The target is a bacterial DUF86 domain-containing protein.

Target sequence: MDDRIKDHLKHLNKYYLLLLESRKIPYTEFADSLLYQGSTERFLQLAIESCINIGNRLISLFQFMKPVTTPETYADIFKELGRLGVVDHDFKQRLIKMARFRNRLVHLYWDIDQESIYGFLQDNLNDFKLFQEAVVEFLRKNKLSPED

Starting binder sequence: DEDFDDFFSDETREEFIDAMDIAAFAFAMKKRKAAAARGDDDDDDDDDDDFFDDEEIEELFELFLEIAEEEGLGDFTERQLRELFERFVAAVR

Folding the sequences together gives this model.
Amino acid sequence: MDDRIKDHLKHLNKYYLLLLESRKIPYTEFADSLLYQGSTERFLQLAIESCINIGNRLISLFQFMKPVTTPETYADIFKELGRLGVVDHDFKQRLIKMARFRNRLVHLYWDIDQESIYGFLQDNLNDFKLFQEAVVEFLRKNKLSPED
Amino acid sequence: DEDFDDFFSDETREEFIDAMDIAAFAFAMKKRKAAAARGDDDDDDDDDDDFFDDEEIEELFELFLEIAEEEGLGDFTERQLRELFERFVAAVR
Repeated sequence: MDDRIKDHLKHLNKYYLLLLESRKIPYTEFADSLLYQGSTERFLQLAIESCINIGNRLISLFQFMKPVTTPETYADIFKELGRLGVVDHDFKQRLIKMARFRNRLVHLYWDIDQESIYGFLQDNLNDFKLFQEAVVEFLRKNKLSPED
Repeated sequence: DEDFDDFFSDETREEFIDAMDIAAFAFAMKKRKAAAARGDDDDDDDDDDDFFDDEEIEELFELFLEIAEEEGLGDFTERQLRELFERFVAAVR
């Protein structure tokens, strides 16, 4: 497996596991703790960025099948992963929404309330695990996975 | 107090902040789990609005050291990491 993708998958899994712990916190405790809110927001940002970095690396490795057009947005990265066959249409759409959600988290002038972050914890975390699996399977099928 | 991080790249500063964030989160979750295991409410008056007492700060530092190695701070000595940690704690206390 490509060393950069391996490192990003390791980071993605780390933040995914931290987010699973944060999901266990009841909403009332979450809403009353700047520590839990701040940590969860950061872990979420970093998990999504790991997905973006994996996507960029995959595009770099496989873009020879199309004229060179560099994605301009994070959402464009996931559109290209759909075109490459890494993810299906429905999953691509969820990942595009995730990239847009990450953009809102990074721009401090947008007021993302704690309910939105907590909702993401409850409803969307499995997508990080599904993305890891889709990446590993795509690389295995395209003979970039190292043999055991 | 002003530009102590001028020698650090933006990436190194972010790595430190992320390691501290993971450590503080993990320690807070450990405290939450320990309180639940006792089954007793924390009806003591010592629950001020502060984050951690002195004994907890030392436990936090030990956890921070474990995380720092994996977060890209492995080139720093334990003494350097303690100095950075103590400045961070002083800034938020």

All structures and outcomes here are computed predictions, not measurements.

## Step 1: Phe25 to Tyr

As long as it carries Phe25 to Tyr, the binder is predicted to underperform its parent, the best design so far. Phe25, on binder helix 2, nestles among target Leu18, Glu21, Ser22, Tyr36, Ser39 and Phe43. With tyrosine, the binder cannot be placed reliably. Only a hydroxyl has been added, so the pocket may lack either room or a hydrogen-bond partner for it. Phe25 stays.

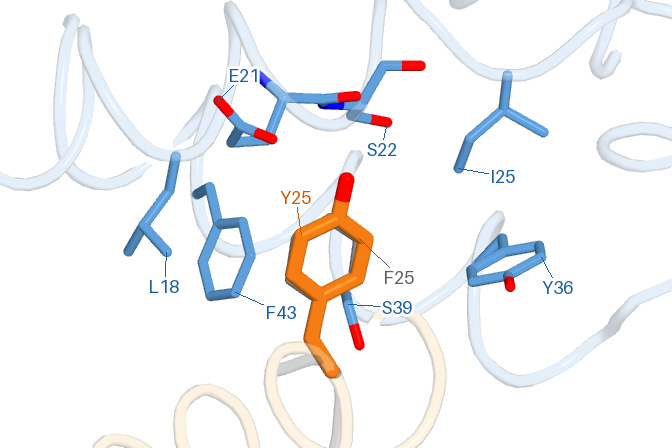
Phe25 to Tyr overlaid on the parent's pose, with the old side chain gray, the new one orange, and target residues including Leu18, Tyr36 and Phe43 blue. In every panel, a dashed line is a polar contact in that particular model; a bond that most other predictions lack is treated as absent in the text.

## Step 2: Phe25 to Glu, Met29 to Asp

Versus the parent, Phe25 to Glu with Met29 to Asp is predicted to bind worse. Binder Met29 normally extends the Phe25 patch by lying against target Ile25 and Tyr36. The variant has no dependable binding mode, plausibly because burying two carboxylates on this greasy surface is costly. Neither is kept.

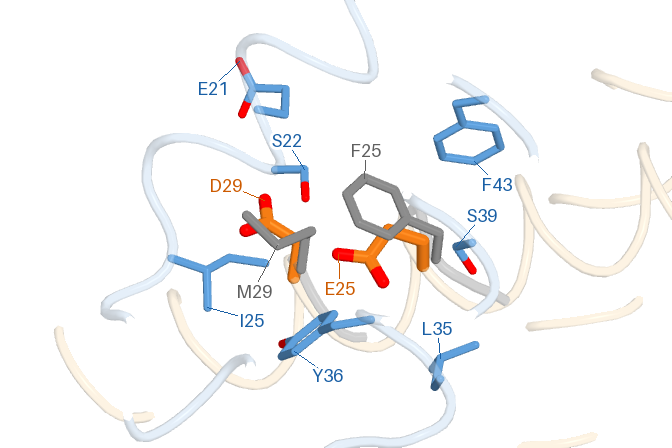
Phe25 to Glu and Met29 to Asp overlaid on the parent's pose, near target Ile25, Tyr36 and Phe43.

## Step 3: Phe25 to Met, Glu71 to Leu

Introduce Phe25 to Met and Glu71 to Leu, and predicted binding declines. In the parent, Glu71 on helix 3 forms a salt bridge with target Lys14 and a hydrogen bond with target Tyr15. Leucine can make neither, and methionine lacks phenylalanine's flat ring. Either loss could explain why the docking becomes uncertain, and both substitutions are dropped.

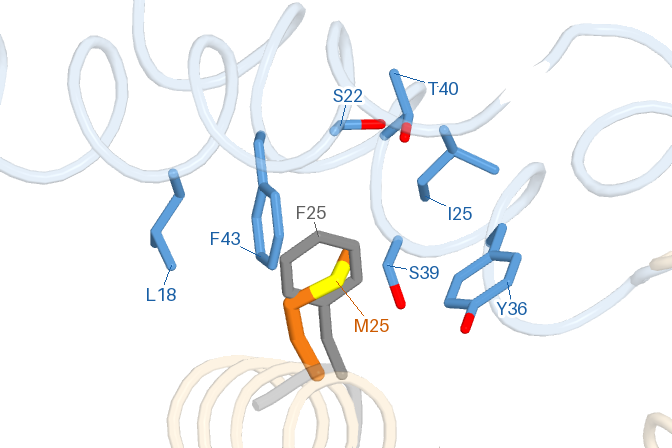
Phe25 to Met overlaid on the parent's pose, among target Leu18, Tyr36 and Phe43.

## Step 4: Ile22 to Leu, Ala28 to Trp

With Ile22 to Leu and Ala28 to Trp included, the binder is expected to fall short of the parent. Binder Ile22 originally touches target Leu18 and Phe43, while binder Ala28 sits against target Tyr36. The variant's placement is unresolved. Tryptophan may be too bulky, or leucine's different branching may fit poorly. The parent stands.

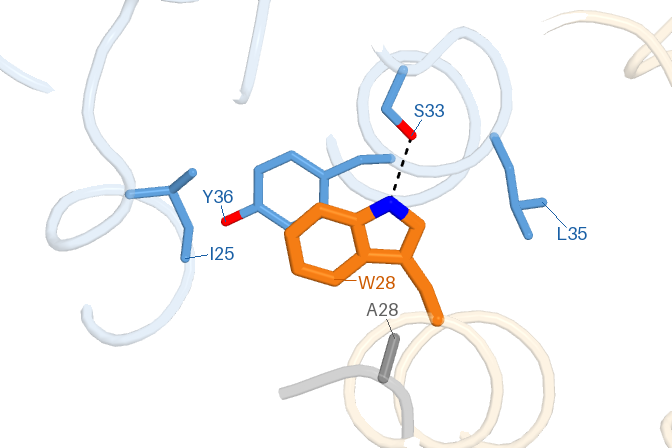
Ala28 to Trp beside target Ile25, Leu35 and Tyr36.

## Step 5: Ala28 to Tyr, Arg32 to Lys

Compared with the parent, Ala28 to Tyr plus Arg32 to Lys binds worse in the prediction. No trustworthy complex emerges. A large ring again replaces the methyl facing target Tyr36, and lysine, though still positive, may not reproduce the packing and salt bridge between binder Arg32 and target Glu29. The effects cannot be separated, and neither substitution is retained.

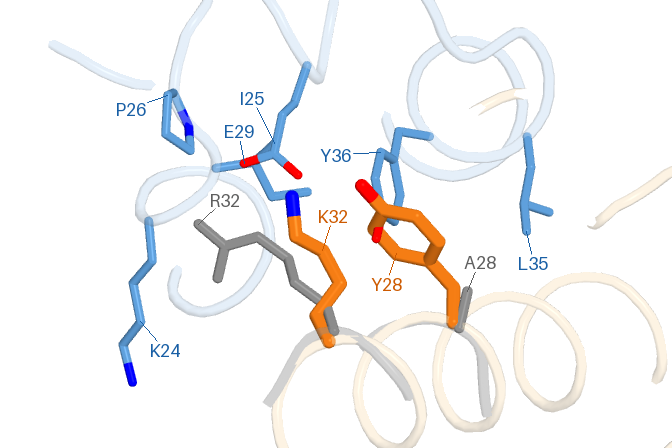
Ala28 to Tyr and Arg32 to Lys overlaid on the parent's pose, near target Glu29 and Tyr36.

## Step 6: Phe25 to Asn, Arg32 to Asn

Substitute Phe25 to Asn and Arg32 to Asn, and you get a drop in modelled binding. Short, neutral asparagine seems unlikely to fill the pocket by target Phe43 and cannot form a salt bridge with target Glu29. The binder's position is again unclear, and the pair is discarded.

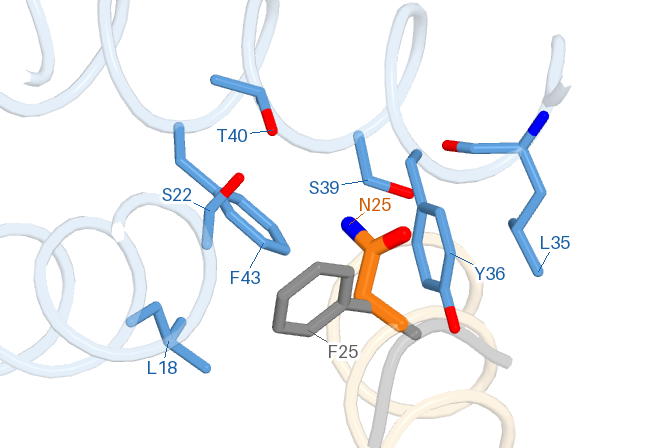
Phe25 to Asn overlaid on the parent's pose, with target Leu18, Tyr36 and Phe43.

## Step 7: Phe25 to Met, Glu71 to Asp

Carrying Phe25 to Met and Glu71 to Asp, the binder is predicted to trail the parent. Aspartate keeps the charge facing target Lys14, yet the docking is no more settled than with leucine. The shared methionine is a natural suspect, though aspartate may also be too short. The starting design remains the parent.

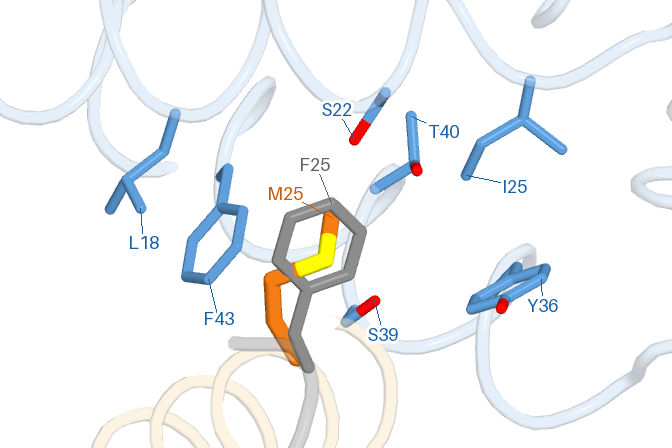
Phe25 to Met among target Leu18, Tyr36, Ser39 and Phe43.

## Step 8: Asp21 to Tyr

Versus the parent, Asp21 to Tyr is predicted to bind far better. The aspartate, on helix 2, touches and hydrogen-bonds only target Ser39. Tyrosine gives up that bond but spreads across target Leu35, Gly38, Ser39, Arg42 and Phe43. Binder Ala24 and Phe52 also gain contact with target Leu35. The target's small glycine and serine probably leave a shallow hollow that a ring covers well. Tyr21 is carried forward.

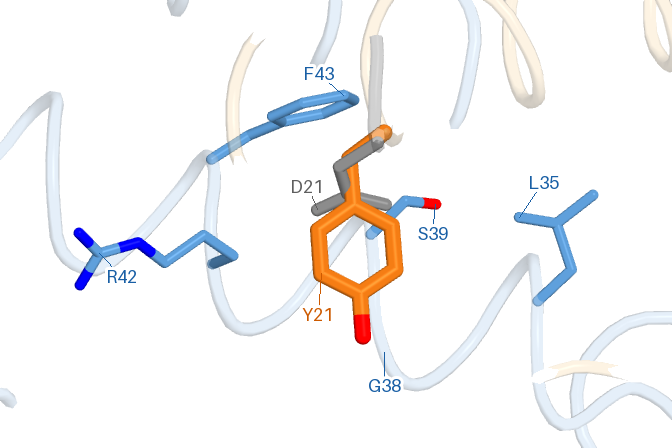
Asp21 to Tyr with target Leu35, Gly38, Ser39, Arg42 and Phe43.

## Step 9: Asp3 to Ser

Introduce Asp3 to Ser and there is essentially no shift in predicted binding. Neither residue at this helix 1 position steadily engages the target. Binder Ile22 loses its contact with target Leu18, at no apparent cost. The parent keeps Asp3.

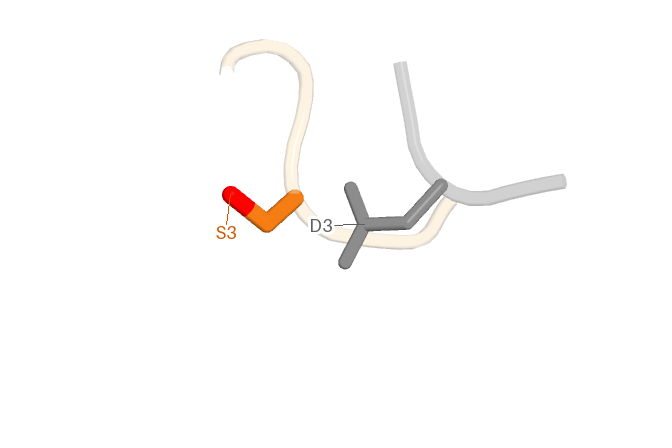
Asp3 to Ser, with the parent overlaid on the new pose and no target residue close enough to draw.

## Step 10: Ile22 to Glu, Ala26 to Arg

As long as Ile22 to Glu and Ala26 to Arg are both included, the binder is expected to outbind the parent. Where Ile22 touched target Leu18 and Phe43, Glu22 lies against target Leu18 and Lys14, forming a salt bridge with the lysine. One helical turn along, Arg26 reaches target Leu18, whereas alanine had no stable contact. Long charged side chains may suit this spot because their stems can pack while their tips stay exposed. Binder Glu14 loses its salt bridge to target Arg42, but the pair is kept, with neither earning the credit alone.

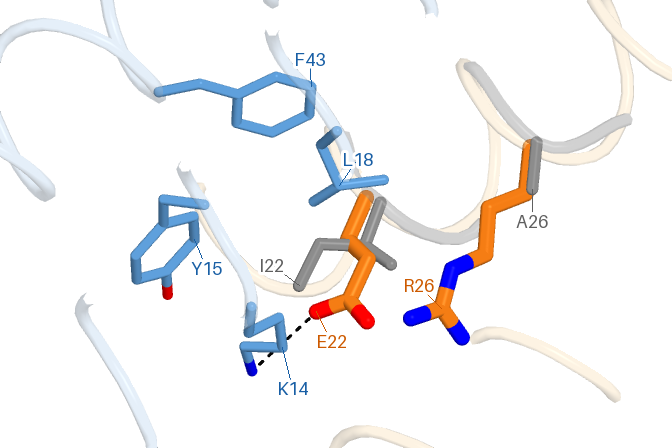
Ile22 to Glu and Ala26 to Arg with target Lys14, Tyr15, Leu18 and Phe43.

## Step 11: Asp18 to Ala

Against the parent, Asp18 to Ala gives better computed binding. Asp18, on helix 2, forms a salt bridge with target Arg42 and rests on target Leu46, and alanine only grazes them. However, binder Glu14 regains its bridge to that arginine. Perhaps the two acids compete for one partner, and the glutamate serves better alone. Ala18 joins the parent.

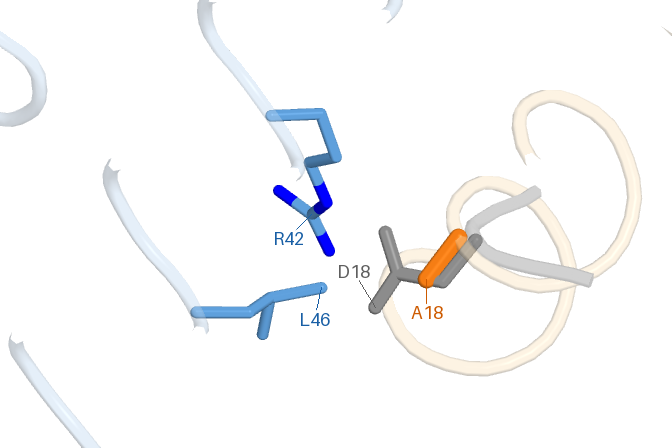
Asp18 to Ala beside target Arg42 and Leu46.

## Step 12: Phe8 to Ile

Make the substitution Phe8 to Ile and predicted binding stays about level. This binder loop position has no lasting target contact with either hydrophobic side chain, which probably explains the indifference. Phe8 remains.

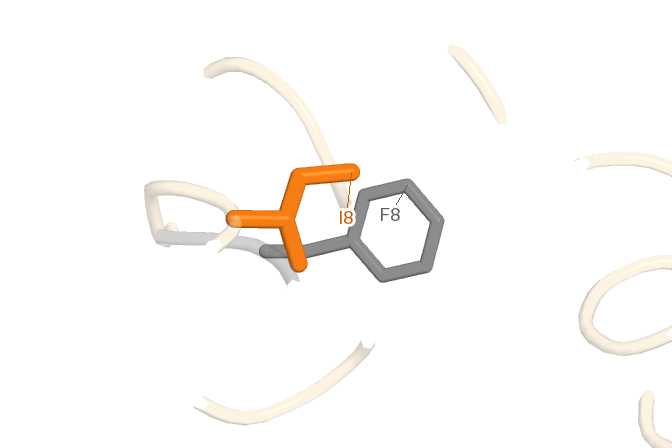
Phe8 to Ile, with no target residue near enough to show.

## Step 13: Thr77 to Ser

With Thr77 to Ser, the binder is predicted to track the parent closely. The substitution removes a methyl from a loop residue that has no consistent hold on the target before or after. It is not adopted.

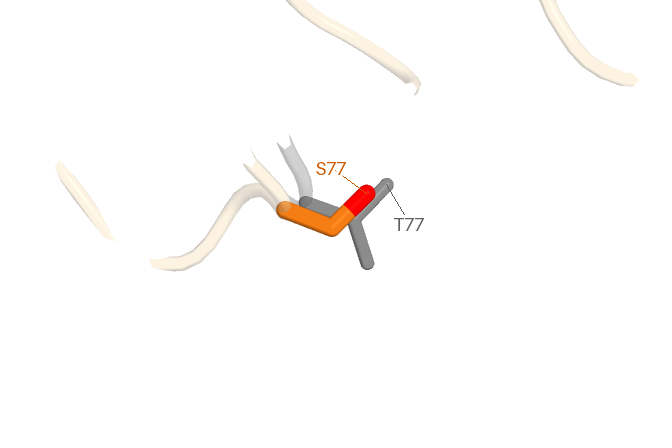
Thr77 to Ser, with no target residue in drawing range.

## Step 14: Asp47 to Arg

Versus the parent, Asp47 to Arg is modelled to bind about equally well. This reverses one charge in a very acidic binder loop, but neither side chain finds a regular partner on the target. Asp47 stays.

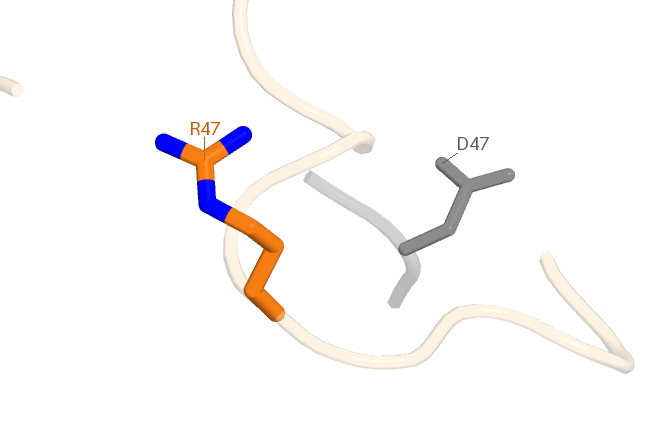
Asp47 to Arg, with the parent overlaid on the new pose and no target residue near enough to draw.

## Step 15: Glu15 to Gln

Introduce Glu15 to Gln and what you get is a decline in predicted binding. Neither residue at this helix 2 position steadily contacts the target. Over on helix 4, binder Val92 loses its packing against target Leu35, but the contacts do not explain how neutralizing Glu15 would cause that. The glutamate is retained.

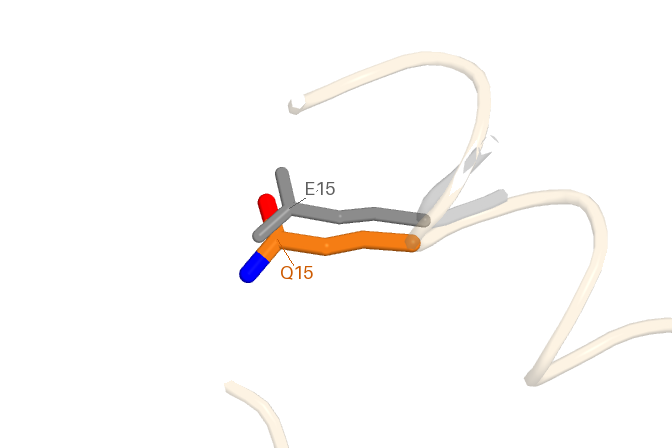
Glu15 to Gln, with no target residue close enough to appear.

## Step 16: Phe52 to Tyr

With Phe52 to Tyr in place, the binder is expected to underperform the parent. Phe52 reaches from a binder loop to press against target Leu35, which tyrosine hardly brushes. The hydroxyl may favor solvent or crowd its neighbors, shifting the ring away. The substitution is dropped.

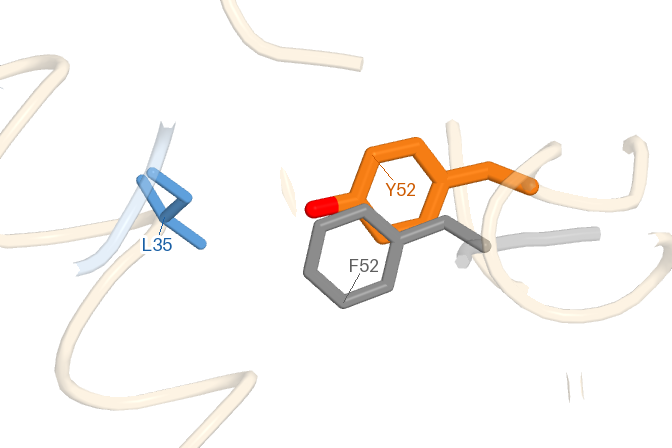
Phe52 to Tyr beside target Leu35.

## The resulting design

The best design combines Asp18 to Ala, Asp21 to Tyr, Ile22 to Glu and Ala26 to Arg. It is predicted to bind far better than the start, with a confidently modelled interface.

Final binder sequence: DEDFDDFFSDETREEFIAAMYEAAFRFAMKKRKAAAARGDDDDDDDDDDDFFDDEEIEELFELFLEIAEEEGLGDFTERQLRELFERFVAAVR

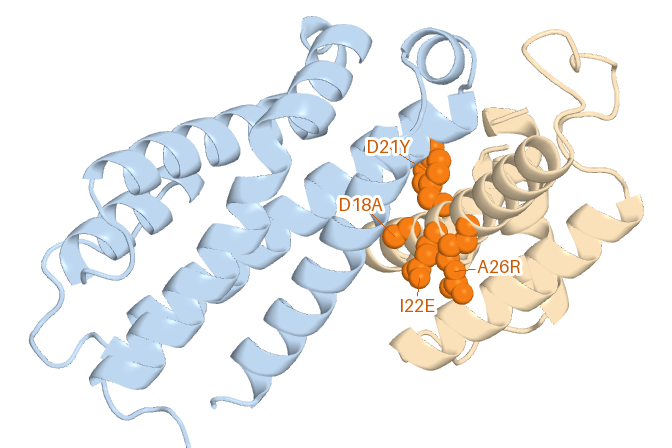
The final complex, with the target pale blue, the binder pale orange and side chains that differ from the start as orange spheres.

## What this target wants

The predictions favor a binder helix with two aromatic anchors: Tyr21 lying over target Gly38 and Ser39, and Phe25 seated among target Leu18, Tyr36 and Phe43. Nonpolar side chains surround them. Binder Ala28 and Met29 meet target Tyr36, while binder Ala24, Phe52 and Val92 gather around target Leu35.

Around this core, the favored design uses long charged side chains. Binder Glu14 pairs with target Arg42, binder Glu22 and Glu71 with target Lys14, and binder Arg32 with target Glu29. Binder Arg26, tested only alongside Glu22, adds packing on target Leu18. More acid is not always preferred, since alanine beats aspartate at binder position 18.

The predictions argue against adding a hydroxyl to binder Phe25 or Phe52, and against glutamine in place of Glu15. Other replacements at binder position 25, large rings at 28, and the changes tried at 29, 32 and 71 also look unfavorable, though each was seen only as part of a pair.